Editing a minibinder against a Paenibacillus DUF2867 protein

The target is a DUF2867 domain-containing protein from Paenibacillus.

Target sequence: MLLDRYLPNYQFYEKHQIEVYAEREEVFRAILNMKEADIFILRLLFRIRTIPAWLIGKSRMEENSGTFIKGMLKNGFVMLEEIVGQEFIVGAVGAFWKPVGNKPILVKSAEEFITLNDPSLAKAVMNFQLQLQPNGKLILLTETRIQTNSKTTWLKFYFYWLLIYPGSALIRHMLLRAIKAKAEKD

Starting binder sequence: DFEIPRELFSKETLKAFAKFAKIMLDILKEYDEEGSEDVERVYRIYRRMYEKLLEILKEMEEEEEQ

In silico complex, binder last:
């Protein structure tokens, strides 16, 4: 639902899910409090999807910045909306396939995200959502959507996507497993 | 048959793609889960990408010297 509000039109997507045997509140807390230091590969996921500054040899944000969500927000993502205990969605805009000399935050608010429509850029959203199934099982879902606004941008992103997708898929699987393990421990 | 249209990207961008592939190879080599066929498959994918990107960059450098 939030995905359709913020990015109803998209050309690339990635969906992952996992069953979690814990209370909704504990799972949501685990998502928000997962630390970068707990999962080495999460830092790479951040680099793959949103801010390619590391691609040009610049130093990246250190892992003691806290949670992986805070790391995303410091590196070009904006919190678009949060429904506590249920779903949150973050978004970013950029030429993700290009090296970046500086790390300007292109978008500072949900309103800026919605209204920015530059054909040379791509728009990305990522959510985490909890769904209670009829059988009483809780499902943790994450979906990423990317909108490109021109044929040229689509083509550039397509080859960038080929580069990053195998790693992204592996990292998403590991992330969901780590959140599940953390939530089920508590 | 991993093909990258080199005319679509600058040399700087292709170098960044190669660096990314190399970082993935280093991380996946250090990451060790018993029976992780998915990790091995992703490693082989990035190995092929890396080798192809290095070939392209080498060709571009040779053309610049002419």
């Amino acid at each position: 639902m939030l995905l359709d509000r913020y990015l109803p039109n998209y050309q690339f997507y990635e969906k992952h899910q996992i069953e979690v045997y814990a209370e909704r509140e504990e799972v949501f807390r685990a998502i928000l409090n997962m630390k970068e230091a707990d999962i080495f590969i999460l830092r790479l996921l951040f680099r793959i999807r949103t801010i390619p500054a590391w691609l040009i040899g610049k130093s990246r944000m250190e892992e003691n910045s806290g949670t992986f969500i805070k790391g995303m927000l410091k590196n070009g993502f904006v919190m678009l909306e949060e429904i506590v205990g249920q779903e949150f969605i973050v978004g970013a805009v950029g030429a993700f396939w290009k090296p970046v000399g500086n790390k300007p935050i292109l978008v500072k608010s949900a309103e800026e995200f919605i209204t920015l429509n530059d054909p040379s850029l791509a728009k990305a959203v990522m959510n985490f959502q909890l769904q209670l199934q009829p059988n009483g099982k809780l499902i943790l879902l994450t979906e990423t959507r990317i909108q490109t606004n021109s044929k040229t941008t689509w083509l550039k992103f397509y080859f960038y996507w080929l580069l990053i997708y195998p790693g992204s898929a592996l990292i998403r699987h590991m992330l969901l497993r780590a959140i599940k393990a953390k939530a089920e421990k508590d | 048959d991993f093909e990258i249209p080199r005319e679509l990207f600058s040399k700087e961008t292709l170098k960044a793609f190669a660096k990314f592939a190399k970082i993935m190879l280093d991380i996946l080599k250090e990451y060790d889960e018993e029976g992780s066929e998915d990790v091995e498959r992703v490693y082989r994918i990035y190995r092929r990408m890396y080798e192809k990107l290095l070939e392209i960059l080498k060709e571009m450098e040779e053309e610049e010297e002419q």

Every structure and every effect on binding described here comes from computation, not experiment.

1. If I27Y were made in the binder's first helix, would binding suffer? Result: Yes, predicted binding suffers. I27 rests against target I41 and L44, whereas tyrosine loses both and only grazes target M174. This aliphatic patch seems to suit a compact hydrocarbon side chain better than a large ring with a polar tip. The starting design remains the parent sequence.

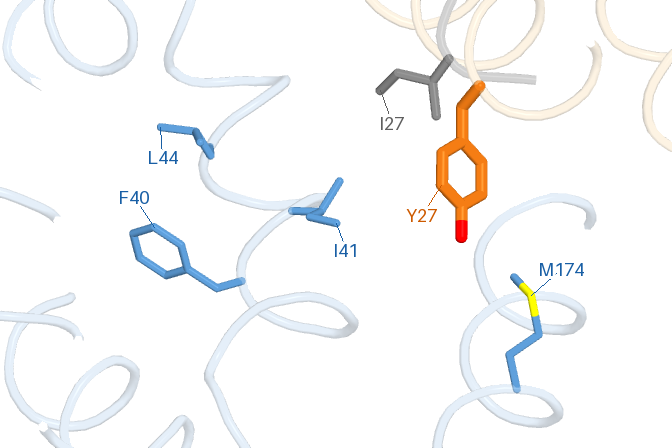
I27Y near target F40, I41, L44 and M174, with the old side chain gray, the new one orange and target residues blue. Dashes in these pictures mark polar contacts in a single prediction; the text goes by what most predictions agree on, which may be fewer bonds.

2. Is binding worse or better with A16G and F17W in the first helix? Result: Better, by prediction. Position 16 brushes target P99 either way. W17 keeps phenylalanine's contacts with target W97, Y160 and L163, adds F159 and hydrogen-bonds to the W97 backbone, while binder L8 loses target K156. A broader ring bearing an NH donor plausibly suits this aromatic patch, though neither edit is tested alone. Both enter the parent sequence.

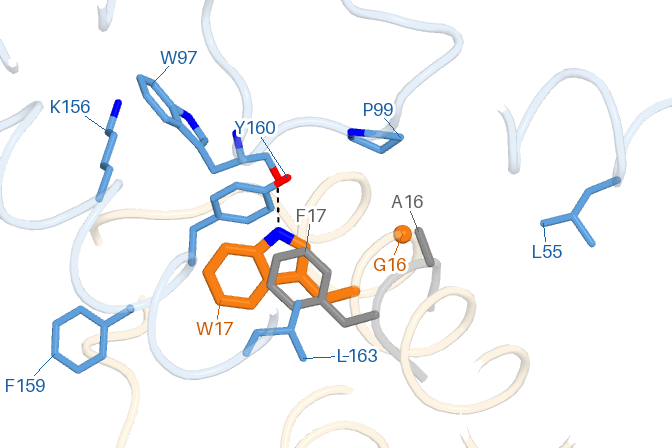
F17W and A16G with target W97, P99, F159, Y160 and L163.

3. Which direction does binding move with F9E, in the binder's opening loop? Result: Predicted binding moves downward, and the edit is dropped. F9 lies against target W97, K156 and F159. Glutamate keeps only K156, which binder L8 also regains. It forms no salt bridge with that lysine, and losing the aromatic contacts probably explains the decline.

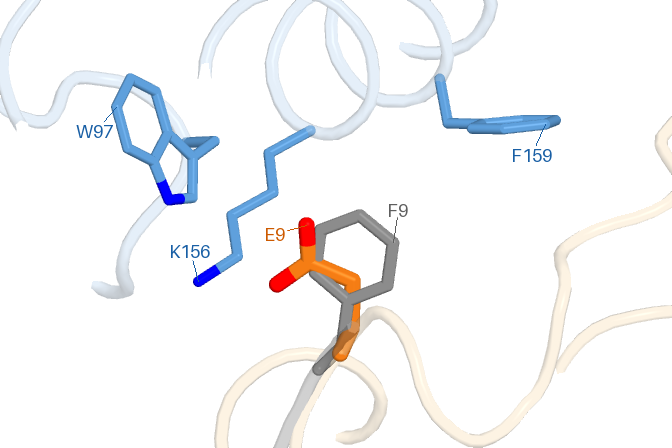
F9E with target W97, K156 and F159.

4. Does the variant with W17L and I23W, both in the first helix, hold onto the target as well as its parent? Result: No, it is predicted to hold on far less well, and is discarded. In the parent sequence, W17 engages the target's aromatic patch and I23 has no consistent partner. The variant cannot be placed reliably on the target, so contacts cannot show which edit is responsible.

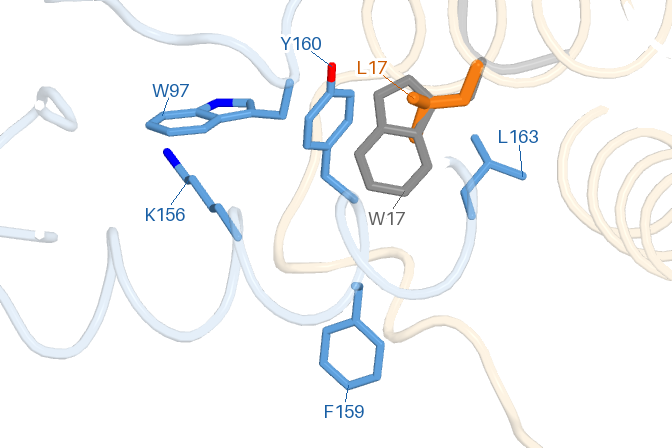
W17L with target W97, F159, Y160 and L163.

5. Do G16A and W17M in the first helix damage binding? Result: They do; predicted binding suffers greatly, and neither is kept. A16 settles against target P99 and binder M49 gains target P166, but M17 retains only target L163. Losing the aromatic contacts and backbone hydrogen bond is the likely cause, although A16 may contribute.

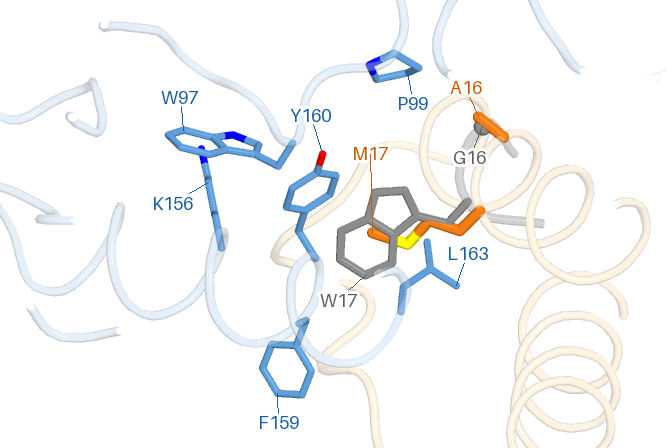
W17M and G16A with target W97, P99, F159, Y160 and L163.

6. If E12A in the first helix and V42A in the second were made, would binding suffer? Result: Yes, it is expected to suffer, so the parent sequence stands. E12 hydrogen-bonds to target N102, while A12 merely skims target P99. V42 sits against target P166 and L170, which the shorter alanine hardly reaches. Either loss could matter.

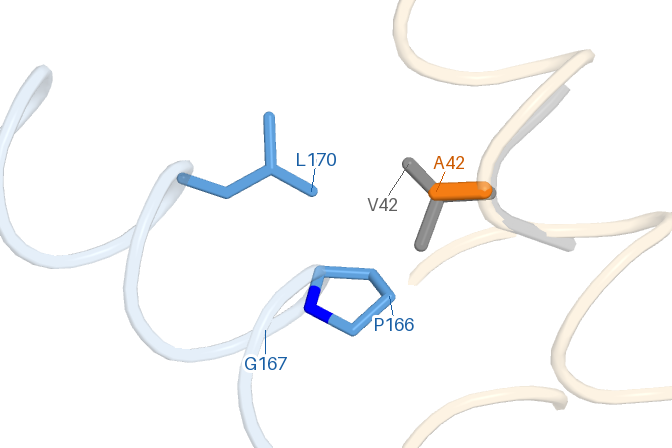
V42A with target P166, G167 and L170.

7. Is binding worse or better with K19E in the first helix? Result: Neither; predicted binding is about unchanged, and K19 stays. Lysine has no consistent target partner, and glutamate only grazes target P52, suggesting a peripheral site that tolerates either charge. Binder I23 and I27 gain contacts with target R49 and I48, respectively, without evident benefit.

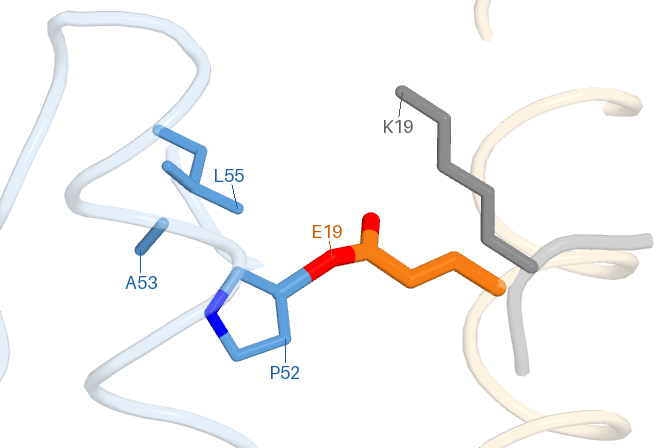
K19E with target P52, A53 and L55.

8. Which direction does binding move with D38E in the second helix? Result: Nowhere; the prediction stays essentially flat, and the edit is not adopted. The longer glutamate leans on target L170, which aspartate only brushes, and binder I27 gains target I48. These added contacts apparently contribute little.

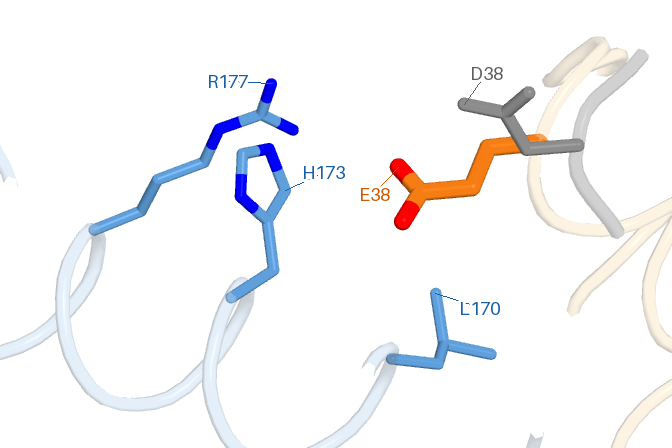
D38E with target L170, H173 and R177.

9. Does the D38V variant still hold onto the target as well as before? Result: Yes, about as well in the model. Valine gives up aspartate's faint contact with target L170 and finds no stable replacement. With aspartate, glutamate and valine faring alike, this second-helix position seems to carry little of the interface. The parent sequence keeps D38.

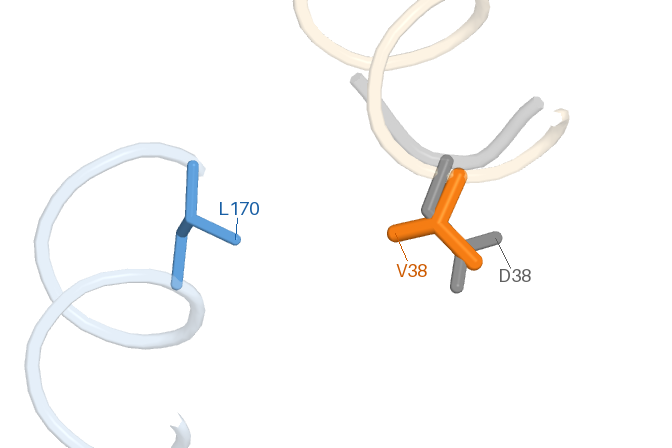
D38V with target L170.

10. Do W17L in the first helix and M49E in the second damage binding? Result: They do; computed binding falls sharply, and both are dropped. L17 keeps target Y160 and L163 but loses W97, F159 and the hydrogen bond. E49 meets target L163 as methionine does, and binder L8 regains target K156. Both the smaller side chain at 17 and a charge beside a nonpolar leucine could be costly.

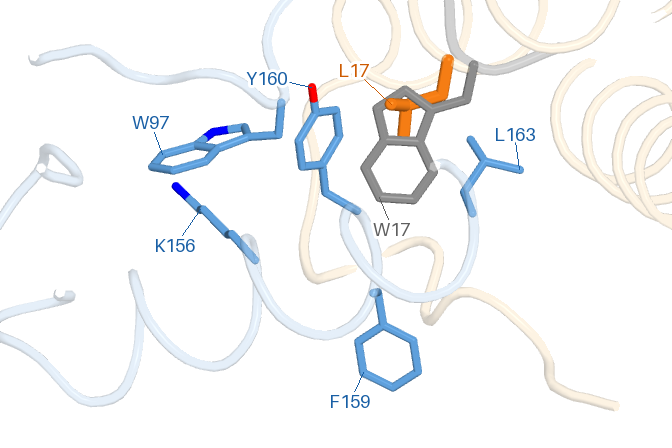
W17L with target W97, K156, F159, Y160 and L163.

11. If L53A were made in the second helix, would binding suffer? Result: Yes, predicted binding suffers severely, so L53 stays. Leucine only skims target L163, and alanine has no lasting target contact. So small a change does not explain the outcome. Perhaps L53 supports the binder's own fold or positions its neighbours.

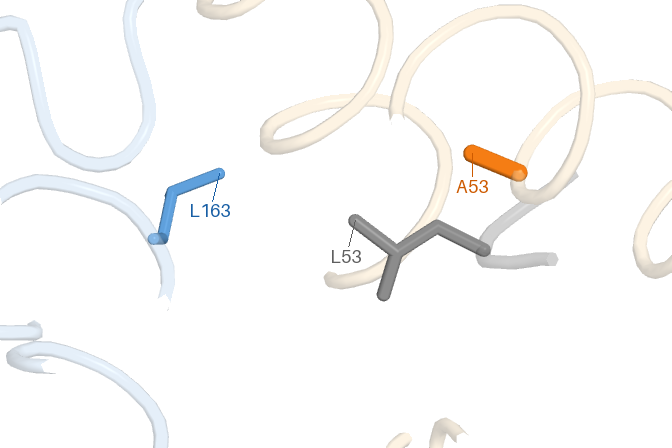
L53A with target L163.

12. Is binding worse or better with W17M and M24P in the first helix? Result: Far worse, by prediction, and neither is retained. In the parent sequence, W17 occupies the aromatic patch and M24 lightly touches target G167. The variant yields no trustworthy bound arrangement. Proline may disrupt the helix, and methionine lacks tryptophan's ring and NH, but their effects cannot be separated.

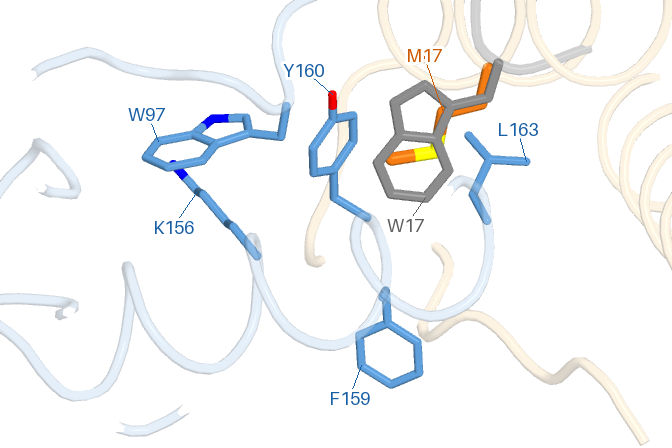
W17M with target W97, F159, Y160 and L163.

13. Which direction does binding move with M24V in the first helix and Y46Q in the second? Result: Steeply downward in the model, leaving the parent sequence unchanged. Y46 hydrogen-bonds to the backbone of target L163, I164 and G167 and lies against L163, P166 and G167. Glutamine keeps only the L163 bond and P166 contact, and binder I45 loses P166. V24 meets target G167 more fully than methionine does, binder M49 gains target L162, and binder Y31 gains target L170 and a hydrogen bond to R177. Losing tyrosine may outweigh these gains, though M24V could also hurt.

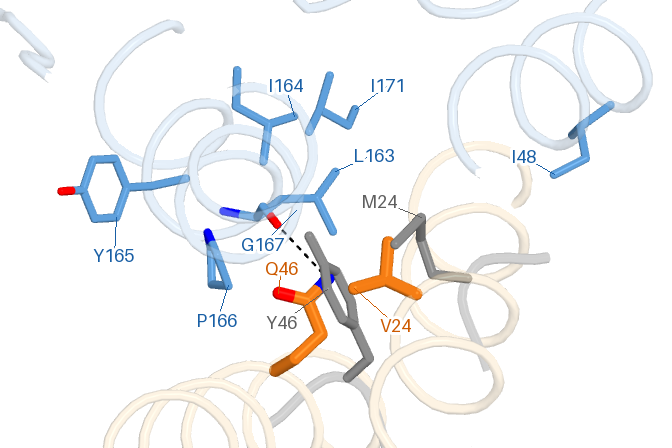
Y46Q and M24V with target L163, I164, P166 and G167.

14. With I23K in the first helix, does the binder hold on as well as before? Result: Yes, it is predicted to hold about as well. Isoleucine has no regular target contact, while lysine lies against target I48, presumably through its hydrocarbon stem. That brings no clear advantage, and I23 stays.

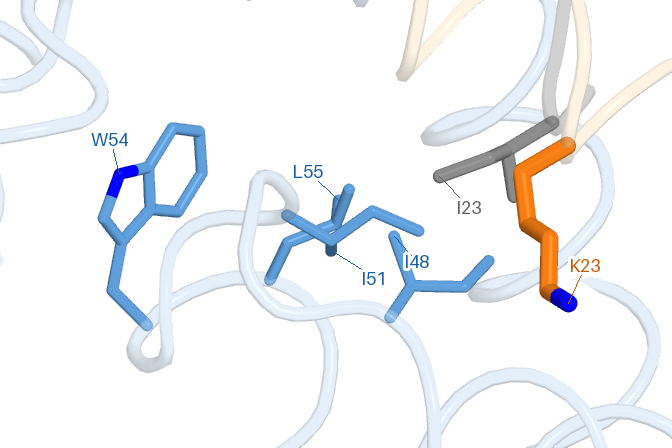
I23K with target I48, I51, W54 and L55.

15. Do M24D and I27R in the first helix damage binding? Result: They do; modelled binding suffers heavily, and the pair is rejected. D24 trades a faint contact with target G167 for a salt bridge to R49, while R27 loses target L44 and only grazes R43. Binder E12 gains target V100, and binder T13 and W17 gain target P99. However, binder F20 loses target L163 and I164, and binder Y46 no longer rests against L163. The new charges may shift the binder off its hydrophobic footing.

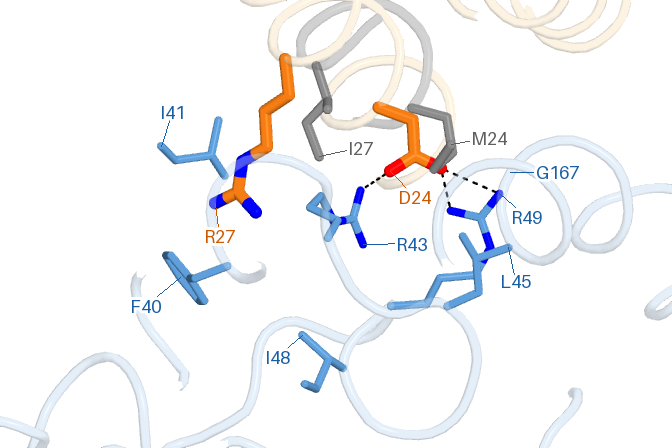
I27R and M24D with target I41, R43, R49 and G167.

16. If I4P were made in the opening loop, would binding suffer? Result: No, predicted binding actually improves. Isoleucine hardly reaches target F159, whereas proline sits against it, although binder Y46 loses its hydrogen bond to the target I164 backbone. Proline often pairs well with aromatic rings and may also stiffen the loop. I4P joins the parent sequence.

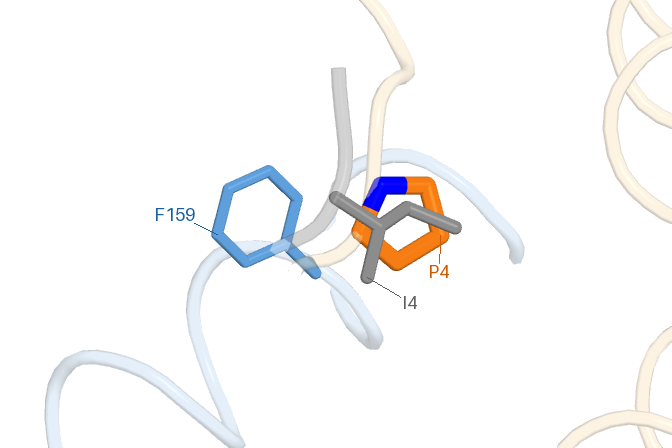
I4P with target F159.

The best design carries I4P, A16G and F17W. Its interface is modelled with confidence, and it is predicted to bind far better than the starting design.

Final sequence: DFEPPRELFSKETLKGWAKFAKIMLDILKEYDEEGSEDVERVYRIYRRMYEKLLEILKEMEEEEEQ

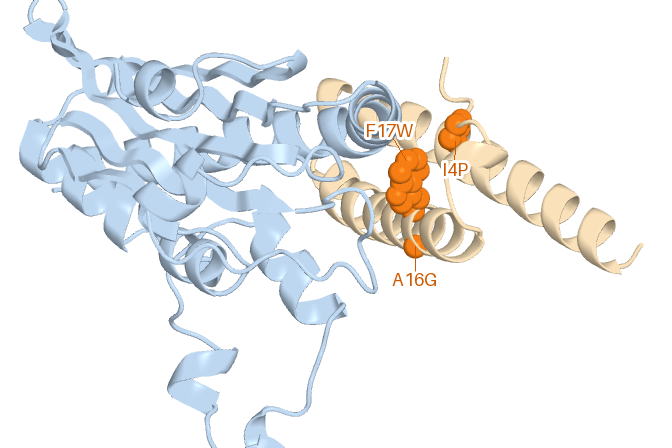
The final complex, with the target pale blue, the binder pale orange and the side chains changed from the start as orange spheres.

What does this target want from a binder? The predictions favor a largely hydrophobic face with hydrogen bonds to the target backbone. In the binder's loop, P4, P5 and an aromatic F9 gather around target F159. In the first helix, they favor W17, introduced together with G16, which meets target F159, Y160 and L163 and bonds to the W97 backbone. Binder F20 covers target L163 and I164, and an aliphatic I27 fits target I41, L44 and L45. In the second helix, Y46 supplies a ring and backbone bonds at target L163 and G167, flanked by the binder's nonpolar V42 and M49. Binder L53 is worth keeping despite its scant contact.

The predictions disfavor glutamate at binder position 9, tyrosine at 27 and alanine at 53. From paired edits only, they also argue against shrinking W17, V42 or Y46, removing E12's hydrogen bond, placing proline at 24, or adding charge at 24, 27 or 49. The single edits at 19, 23 and 38 are tolerated but offer no clear predicted gain.